Side-chain replacements in a nanobody against ribosomal protein uS15

The target is small ribosomal subunit protein uS15 from Thermosipho africanus, a protein that binds ribosomal RNA. The site is mostly helical and includes target residues Glu21, Val22, Ala25, Leu26, Ala29, Arg30, His33 and Lys79.

Target sequence: MNKEEIIKEFQIHEGDTGSTEVQIALLTARIKHLTEHLKKHPKDYHSRRGLMKLVGRRRKILKYLRNKDPESYKNVIQKLGLRK

The binder is a 119-residue nanobody, numbered sequentially rather than by an antibody scheme.

Starting sequence: QVQLVESGGGLVQPGGSLRLSCAASGSLSSFVMVGWYRQAPGEQRESVASMVLGVLIVYADSVKGRFTISRDNAKNTVALQMNSLKPEDTAVYYCHAMRIVGLGLESYWGQGTQVTVSS

This is the structural model for those sequences.
């Protein structure tokens, strides 16, 4: 069982209690962290692929939030310093 | 080696207030998320309040307007002010925190503190 599976298993309610906004914020933190890692380790292709997946996932969830709750989307974009 | 310790639970009448506190052994500034979850008997654990990146605060719909999360970085504590308590707020309340470790996230949980709302 990999690390993400262990985290998901022990946080069985993350999907139920983690809002779309929280998911976007956590993805943003992970993207920032991985971006800084890749500045120091530019040939880490595994992490580079991981970064691209996180960016894609955040984009999809942001699109969902904008359609479902435009006011929350605006607040999240402003709070996290994202541009769209 | 992160430890979270909750305090402030207890028995209170409906309409009353309690303030929960969570002390952390490591710097709270190292966490990307801090918050409170609760679990009633026979129920799944659910998020009550979350603070992400120190700027985004999200509450469960059932507690909006009654509960307030706050954070004191100087004292390394997270608090949950619970007002207008209802019997359905009865649960064990858990302090929760997450930080980035490697390519993923790690969760840390406190031991829980019982909140009972009953006349």

All structures and outcomes here come from a prediction model, and none is a laboratory measurement. Each candidate is compared with the parent sequence, meaning the best design up to that point.

The first candidate, L53F+V58I+I100W+V101E, ranks far worse than the starting sequence. In the parent, CDR2 residues Leu53 and Val58 rest on target Ala29 and Val22, while Ile100 in CDR3 covers target Ala29 and His33. The candidate has no reliable pose. Two aromatic rings near Ala29 may be too bulky, although no single replacement can be blamed.

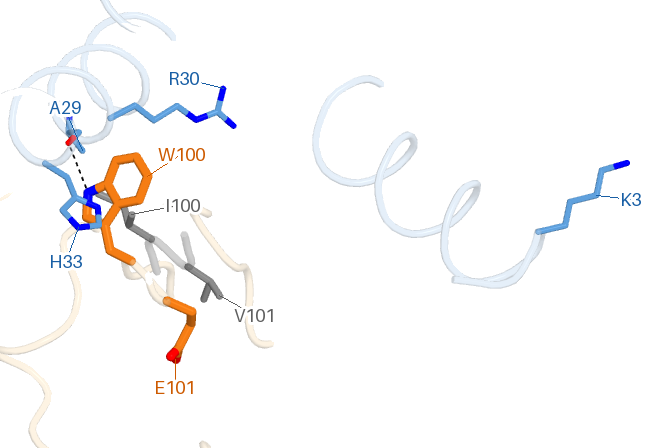
Binder replacements I100W+V101E near target Ala29, Arg30 and His33, with old side chains in gray, new ones in orange and target residues in blue. Each close-up shows one of several predicted models, with close polar atoms joined by dashes; the text goes by what most predictions agree on, which may be fewer bonds.

V101A+E106D ranks about level with the parent, which is retained. Neither CDR3 position holds a steady contact before or after, consistent with the neutral result. The pose shifts and binder Leu103 gains a backbone hydrogen bond to target Arg30, without evident benefit.

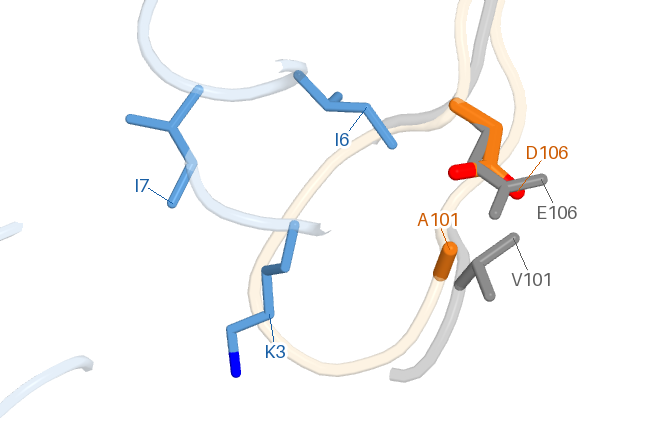
Binder replacements V101A+E106D, shown with target Lys3, Ile6 and Ile7.

M98I+G102L also leaves the ranking essentially unchanged and is not adopted. Binder Ile98 lies against target Leu26, as methionine does. At binder position 102, glycine's backbone hydrogen bond to target His33 gives way to leucine packing against His33 and His37, so one interaction may simply offset the other.

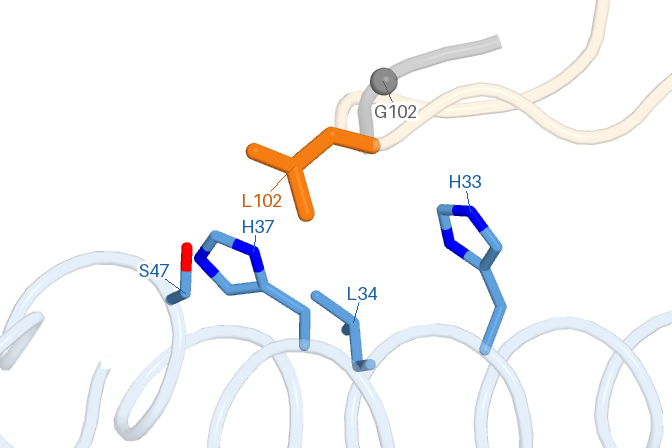
Binder replacement G102L beside target His33, Leu34 and His37.

S50Y+L53A+G102S+L105P scores below the parent. Binder Ser50 only grazes target Val22 in the parent, whereas Leu53 and Leu105 pack against target Ala29 and Arg30. The model cannot place the candidate with confidence. Losing both leucines removes nonpolar surface, and proline may also constrain CDR3 unsuitably.

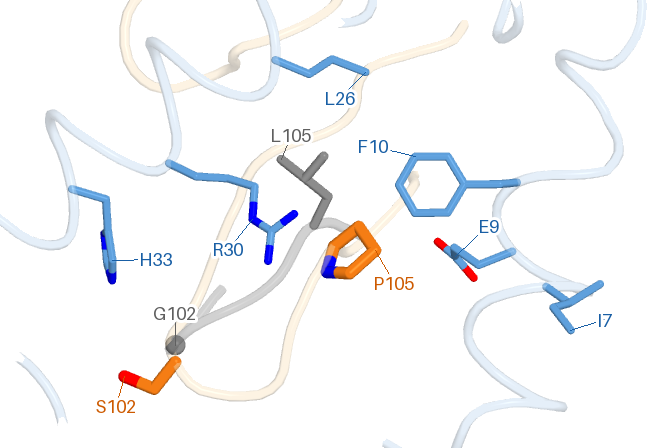
Binder replacements G102S+L105P with target Leu26, Arg30 and His33.

For M33L+V101Q, predicted affinity is higher, and this candidate becomes the parent sequence. In CDR1, Met33 reaches target Val22 and Leu26, while Leu33 keeps only Leu26 in a shifted pose. Binder position 101 has no steady partner with either side chain. The less flexible leucine may fit better, but the contacts alone do not explain the gain.

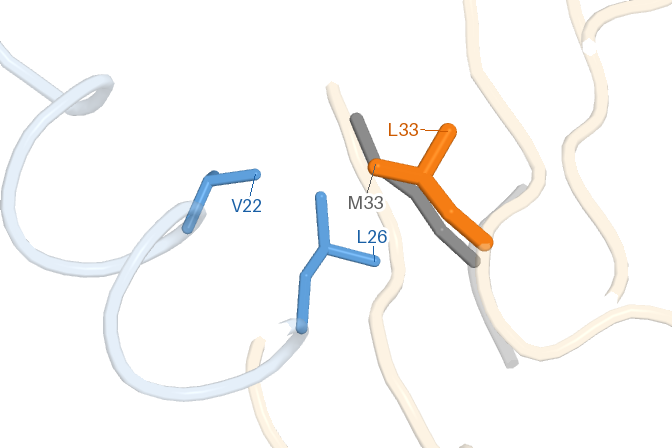
Binder replacement M33L next to target Val22 and Leu26.

The predicted effect of L53N+L105P is strongly negative. The parent's Leu53 sits on target Ala29, and its Leu105 now spans target Leu26 and Arg30. No dependable pose emerges for the candidate. Asparagine is a polar partner for a methyl group, and proline lacks leucine's reach, so either could contribute.

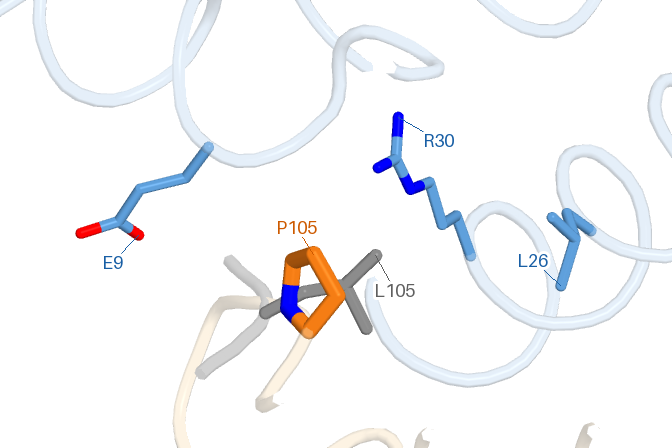
Binder replacement L105P with target Glu9, Leu26 and Arg30.

M98I+I100V+G102L+E106Q scores above the parent and takes its place. Binder Ile98 retains target Leu26, and the smaller Val100 retains Ala29 and His33. Binder Leu102 lies across target His33 and His37, where this parent's glycine only brushes His33. Binder Gln106 comes lightly against target Glu9, while Leu53 loses Ala29.

Because M98I+G102L was neutral earlier, the gain may come from the other two replacements or from the changed background. Glycine no longer has a hydrogen bond to give up, and removing a negative charge near target Glu9 could also help.

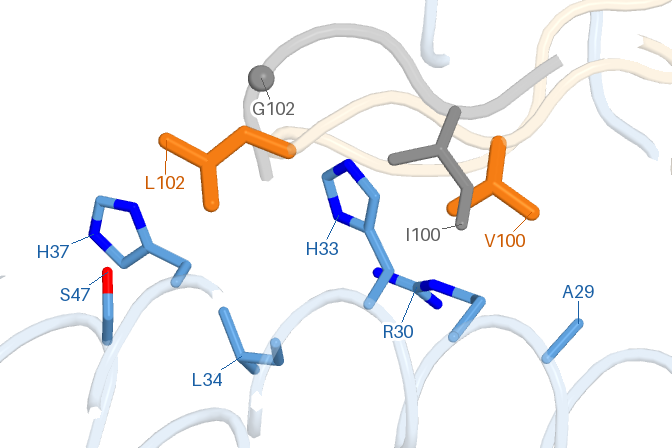
Binder replacements I100V+G102L with target Ala29, Arg30, His33 and His37.

L33F+V52G+L53I is computed to be highly unfavorable. In the parent, binder Leu33 meets target Leu26, Val52 covers Val22 and Ala25, and Leu53 rests on Ala25. The candidate's placement is uncertain. Glycine strips a side chain from this nonpolar patch, while phenylalanine and isoleucine alter its shape, plausibly spoiling a close fit.

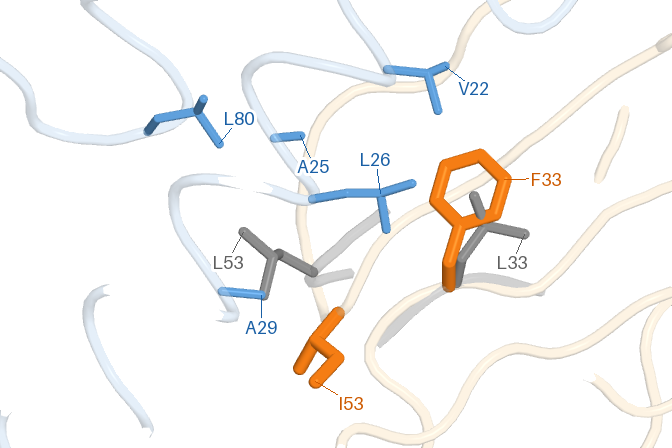
Binder replacements L33F+L53I, laid onto the parent's pose, with target Val22, Ala25, Leu26 and Ala29.

With L33M+L103F+G104A+L105N, predicted affinity is much lower. The parent's Leu33 and Leu105 both contact target Leu26, with Leu105 also on Arg30, which binder residues 103 and 104 merely skim. No pose is convincing afterward. Methionine at 33 was tolerated in the starting design, so suspicion falls more on CDR3, particularly the polar Asn105.

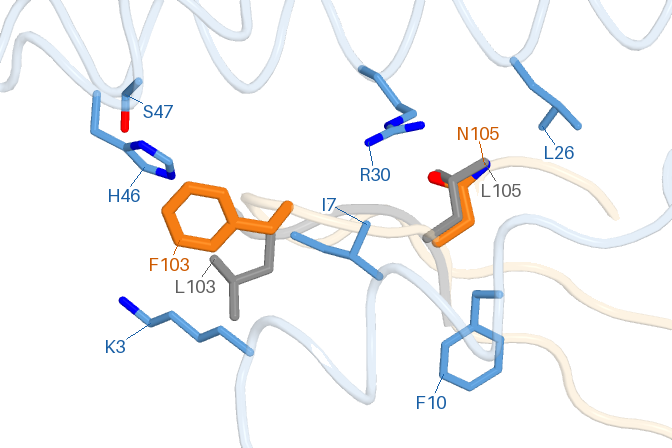
Binder replacements L103F+L105N with target Phe10, Leu26 and Arg30.

S50G+L102N ranks far below the parent. Binder position 50 loses its marginal touch on target Val22, and Asn102 keeps none of leucine's packing against target His33 and His37. The pose moves and binder Leu103 picks up target Leu34, apparently too little compensation. The lost histidine contacts are a plausible cause, though the glycine may also unsettle CDR2.

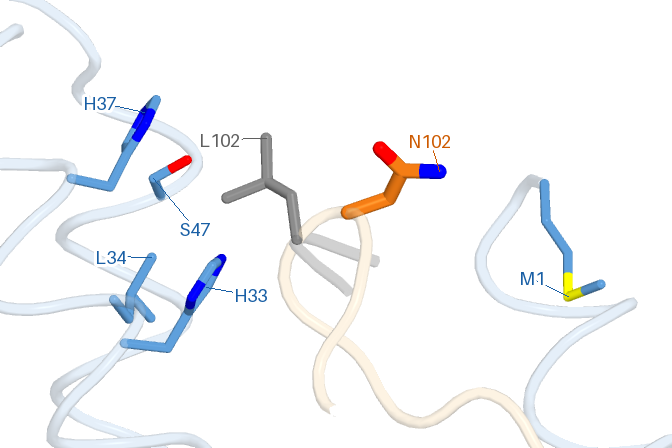
Binder replacement L102N near target His33, Leu34 and His37.

V32F+L102I+L103M+L105K has a large negative predicted effect. The nanobody leaves its contacts with target Ala29, His33, His37, Leu26 and Arg30 for a different pose. Binder Phe32 lands on target Arg48, Leu51, Met52 and Val55, Ile102 on Lys60 and Lys63, and Lys105 on Met52, while Met103 has no steady partner. At the original site, the ring may crowd Ala29 and the lysine may be repelled by Arg30.

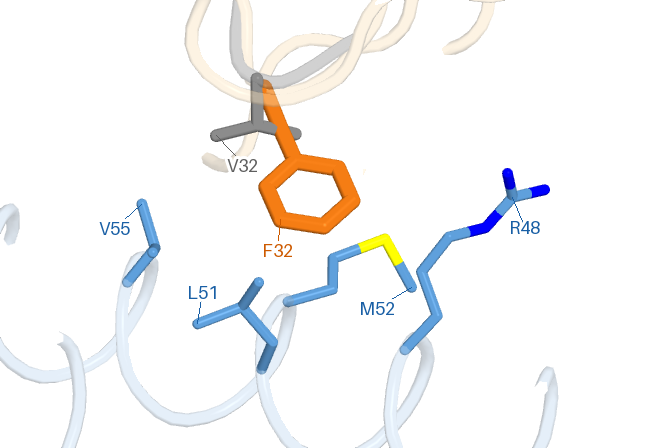
Binder replacement V32F, with the parent laid onto the candidate's pose, beside target Arg48, Leu51, Met52 and Val55.

V55D+L56N+V100T+G104S scores well below the parent. Binder Val55 and Leu56 originally pack against target Lys79 and Glu21, Val100 against Ala29 and His33, and Gly104 sits at the margin of Arg30. The model finds no trustworthy arrangement for this more polar candidate. Lysine and glutamate have nonpolar stems, which may suit aliphatic partners here even though aspartate complements lysine's charge.

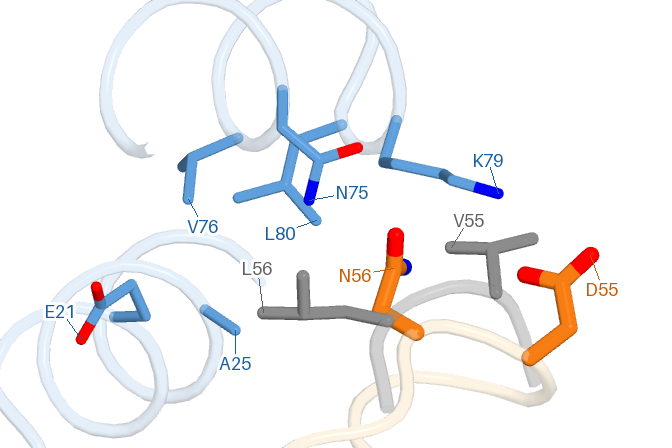
Binder replacements V55D+L56N, laid onto the parent's pose, with target Glu21, Ala25 and Lys79.

L33M+S50R+L56P+S107G likewise ranks much worse. In the parent, binder Leu33 contacts target Leu26, Leu56 contacts Glu21, Ser50 is just within reach of Val22, and Ser107 has no steady contact. The candidate's pose is unresolved. A long, charged arginine may fit poorly beside Val22, and proline could distort CDR2.

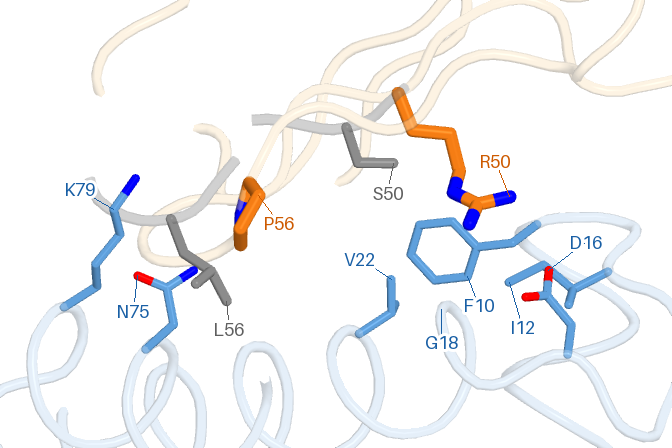
Binder replacements S50R+L56P with target Asp16, Val22 and Lys79.

F31L+V34L+L103Q is computed to be favorable and becomes the parent sequence. Binder positions 31 and 34 in CDR1 make no steady target contact in either design, and Gln103 grazes target Arg30 just as leucine does. Elsewhere, target Ala29 regains binder Leu53 and loses Val100. The benefit may be indirect, through loop shape, since the replaced residues' own contacts do not account for it.

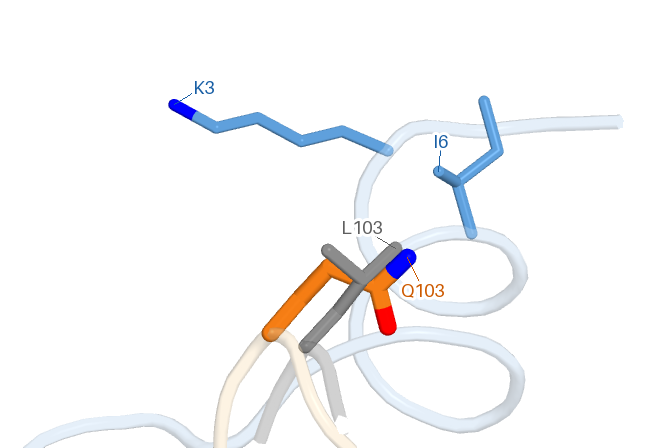
Binder replacement L103Q, shown with target Lys3 and Ile6.

Predicted affinity is far lower for V100Y+L105D. The parent's Val100 packs against target Arg30 and His33, and its Leu105 nestles among Ile12, Leu26 and Arg30. The candidate cannot be positioned reliably. Aspartate could pair with the arginine but would bring charge into nonpolar surroundings, and tyrosine may be too large for position 100.

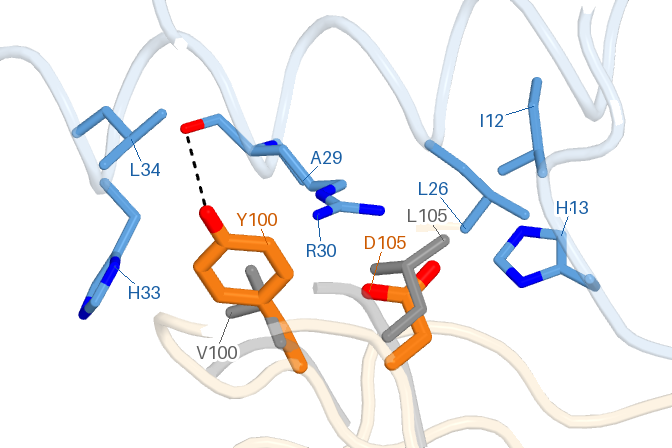
Binder replacements V100Y+L105D with target Ile12, Leu26, Arg30 and His33.

L33E+Q101V+L102G+Q106E scores far below the parent. Binder Glu33 abandons target Leu26 and, in a different pose, forms a salt bridge with target Arg48 and packs against Met52. Binder position 102 loses target His37, while 101 and 106 lose their faint contacts with His33 and Phe10. Those three replacements restore starting residues, so a charge facing Leu26 is the likeliest, though unisolated, cause.

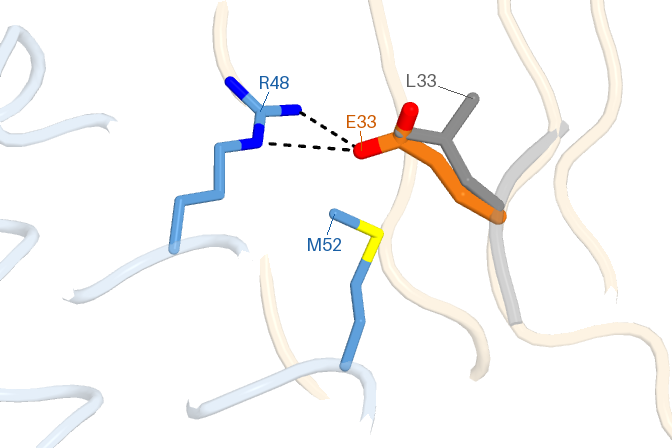
Binder replacement L33E, with the parent laid onto the candidate's pose, beside target Arg48 and Met52.

The best design overall carries F31L+M33L+V34L+M98I+I100V+V101Q+G102L+L103Q+E106Q. It ranks far better than the starting sequence, and its predicted interface is moderately confident.

Final sequence: QVQLVESGGGLVQPGGSLRLSCAASGSLSSLVLLGWYRQAPGEQRESVASMVLGVLIVYADSVKGRFTISRDNAKNTVALQMNSLKPEDTAVYYCHAIRVQLQGLQSYWGQGTQVTVSS

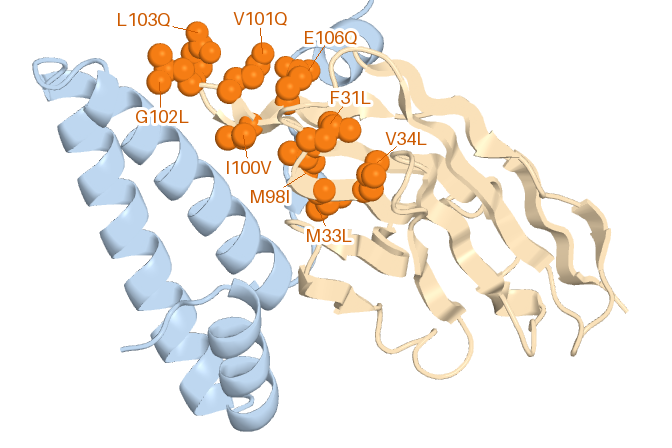
The final complex, with the target in pale blue, the binder in pale orange and side chains that differ from the start as orange spheres.

For this target, the predictions favor small to medium aliphatic side chains across the helical face. Binder Leu33, Ile98 and Leu105 gather around target Leu26, with Leu105 also reaching Ile12 and Arg30. Binder Val32 and Leu53 cover target Ala29, Val52 and Val58 cover Val22, and Val55 and Leu56 lie along Lys79, with Leu56 also on Glu21. In CDR3, Val100 meets target Arg30 and His33, and Leu102 meets His37.

Polar contacts cluster at one edge, where binder Tyr37 hydrogen-bonds to the backbone of target Gly15 and Asp16, and binder Ser107 and His96 also engage Asp16. Glutamine is accommodated at the peripheral binder positions 101, 103 and 106.

The predictions argue against aromatic bulk at binder positions 32, 33, 53 and 100, against charged or polar residues at 33, 53, 55, 56 and 105, against proline at 56 and 105, and against glycine at 52 or asparagine at 102. Because every candidate combines replacements, these are trends rather than isolated effects.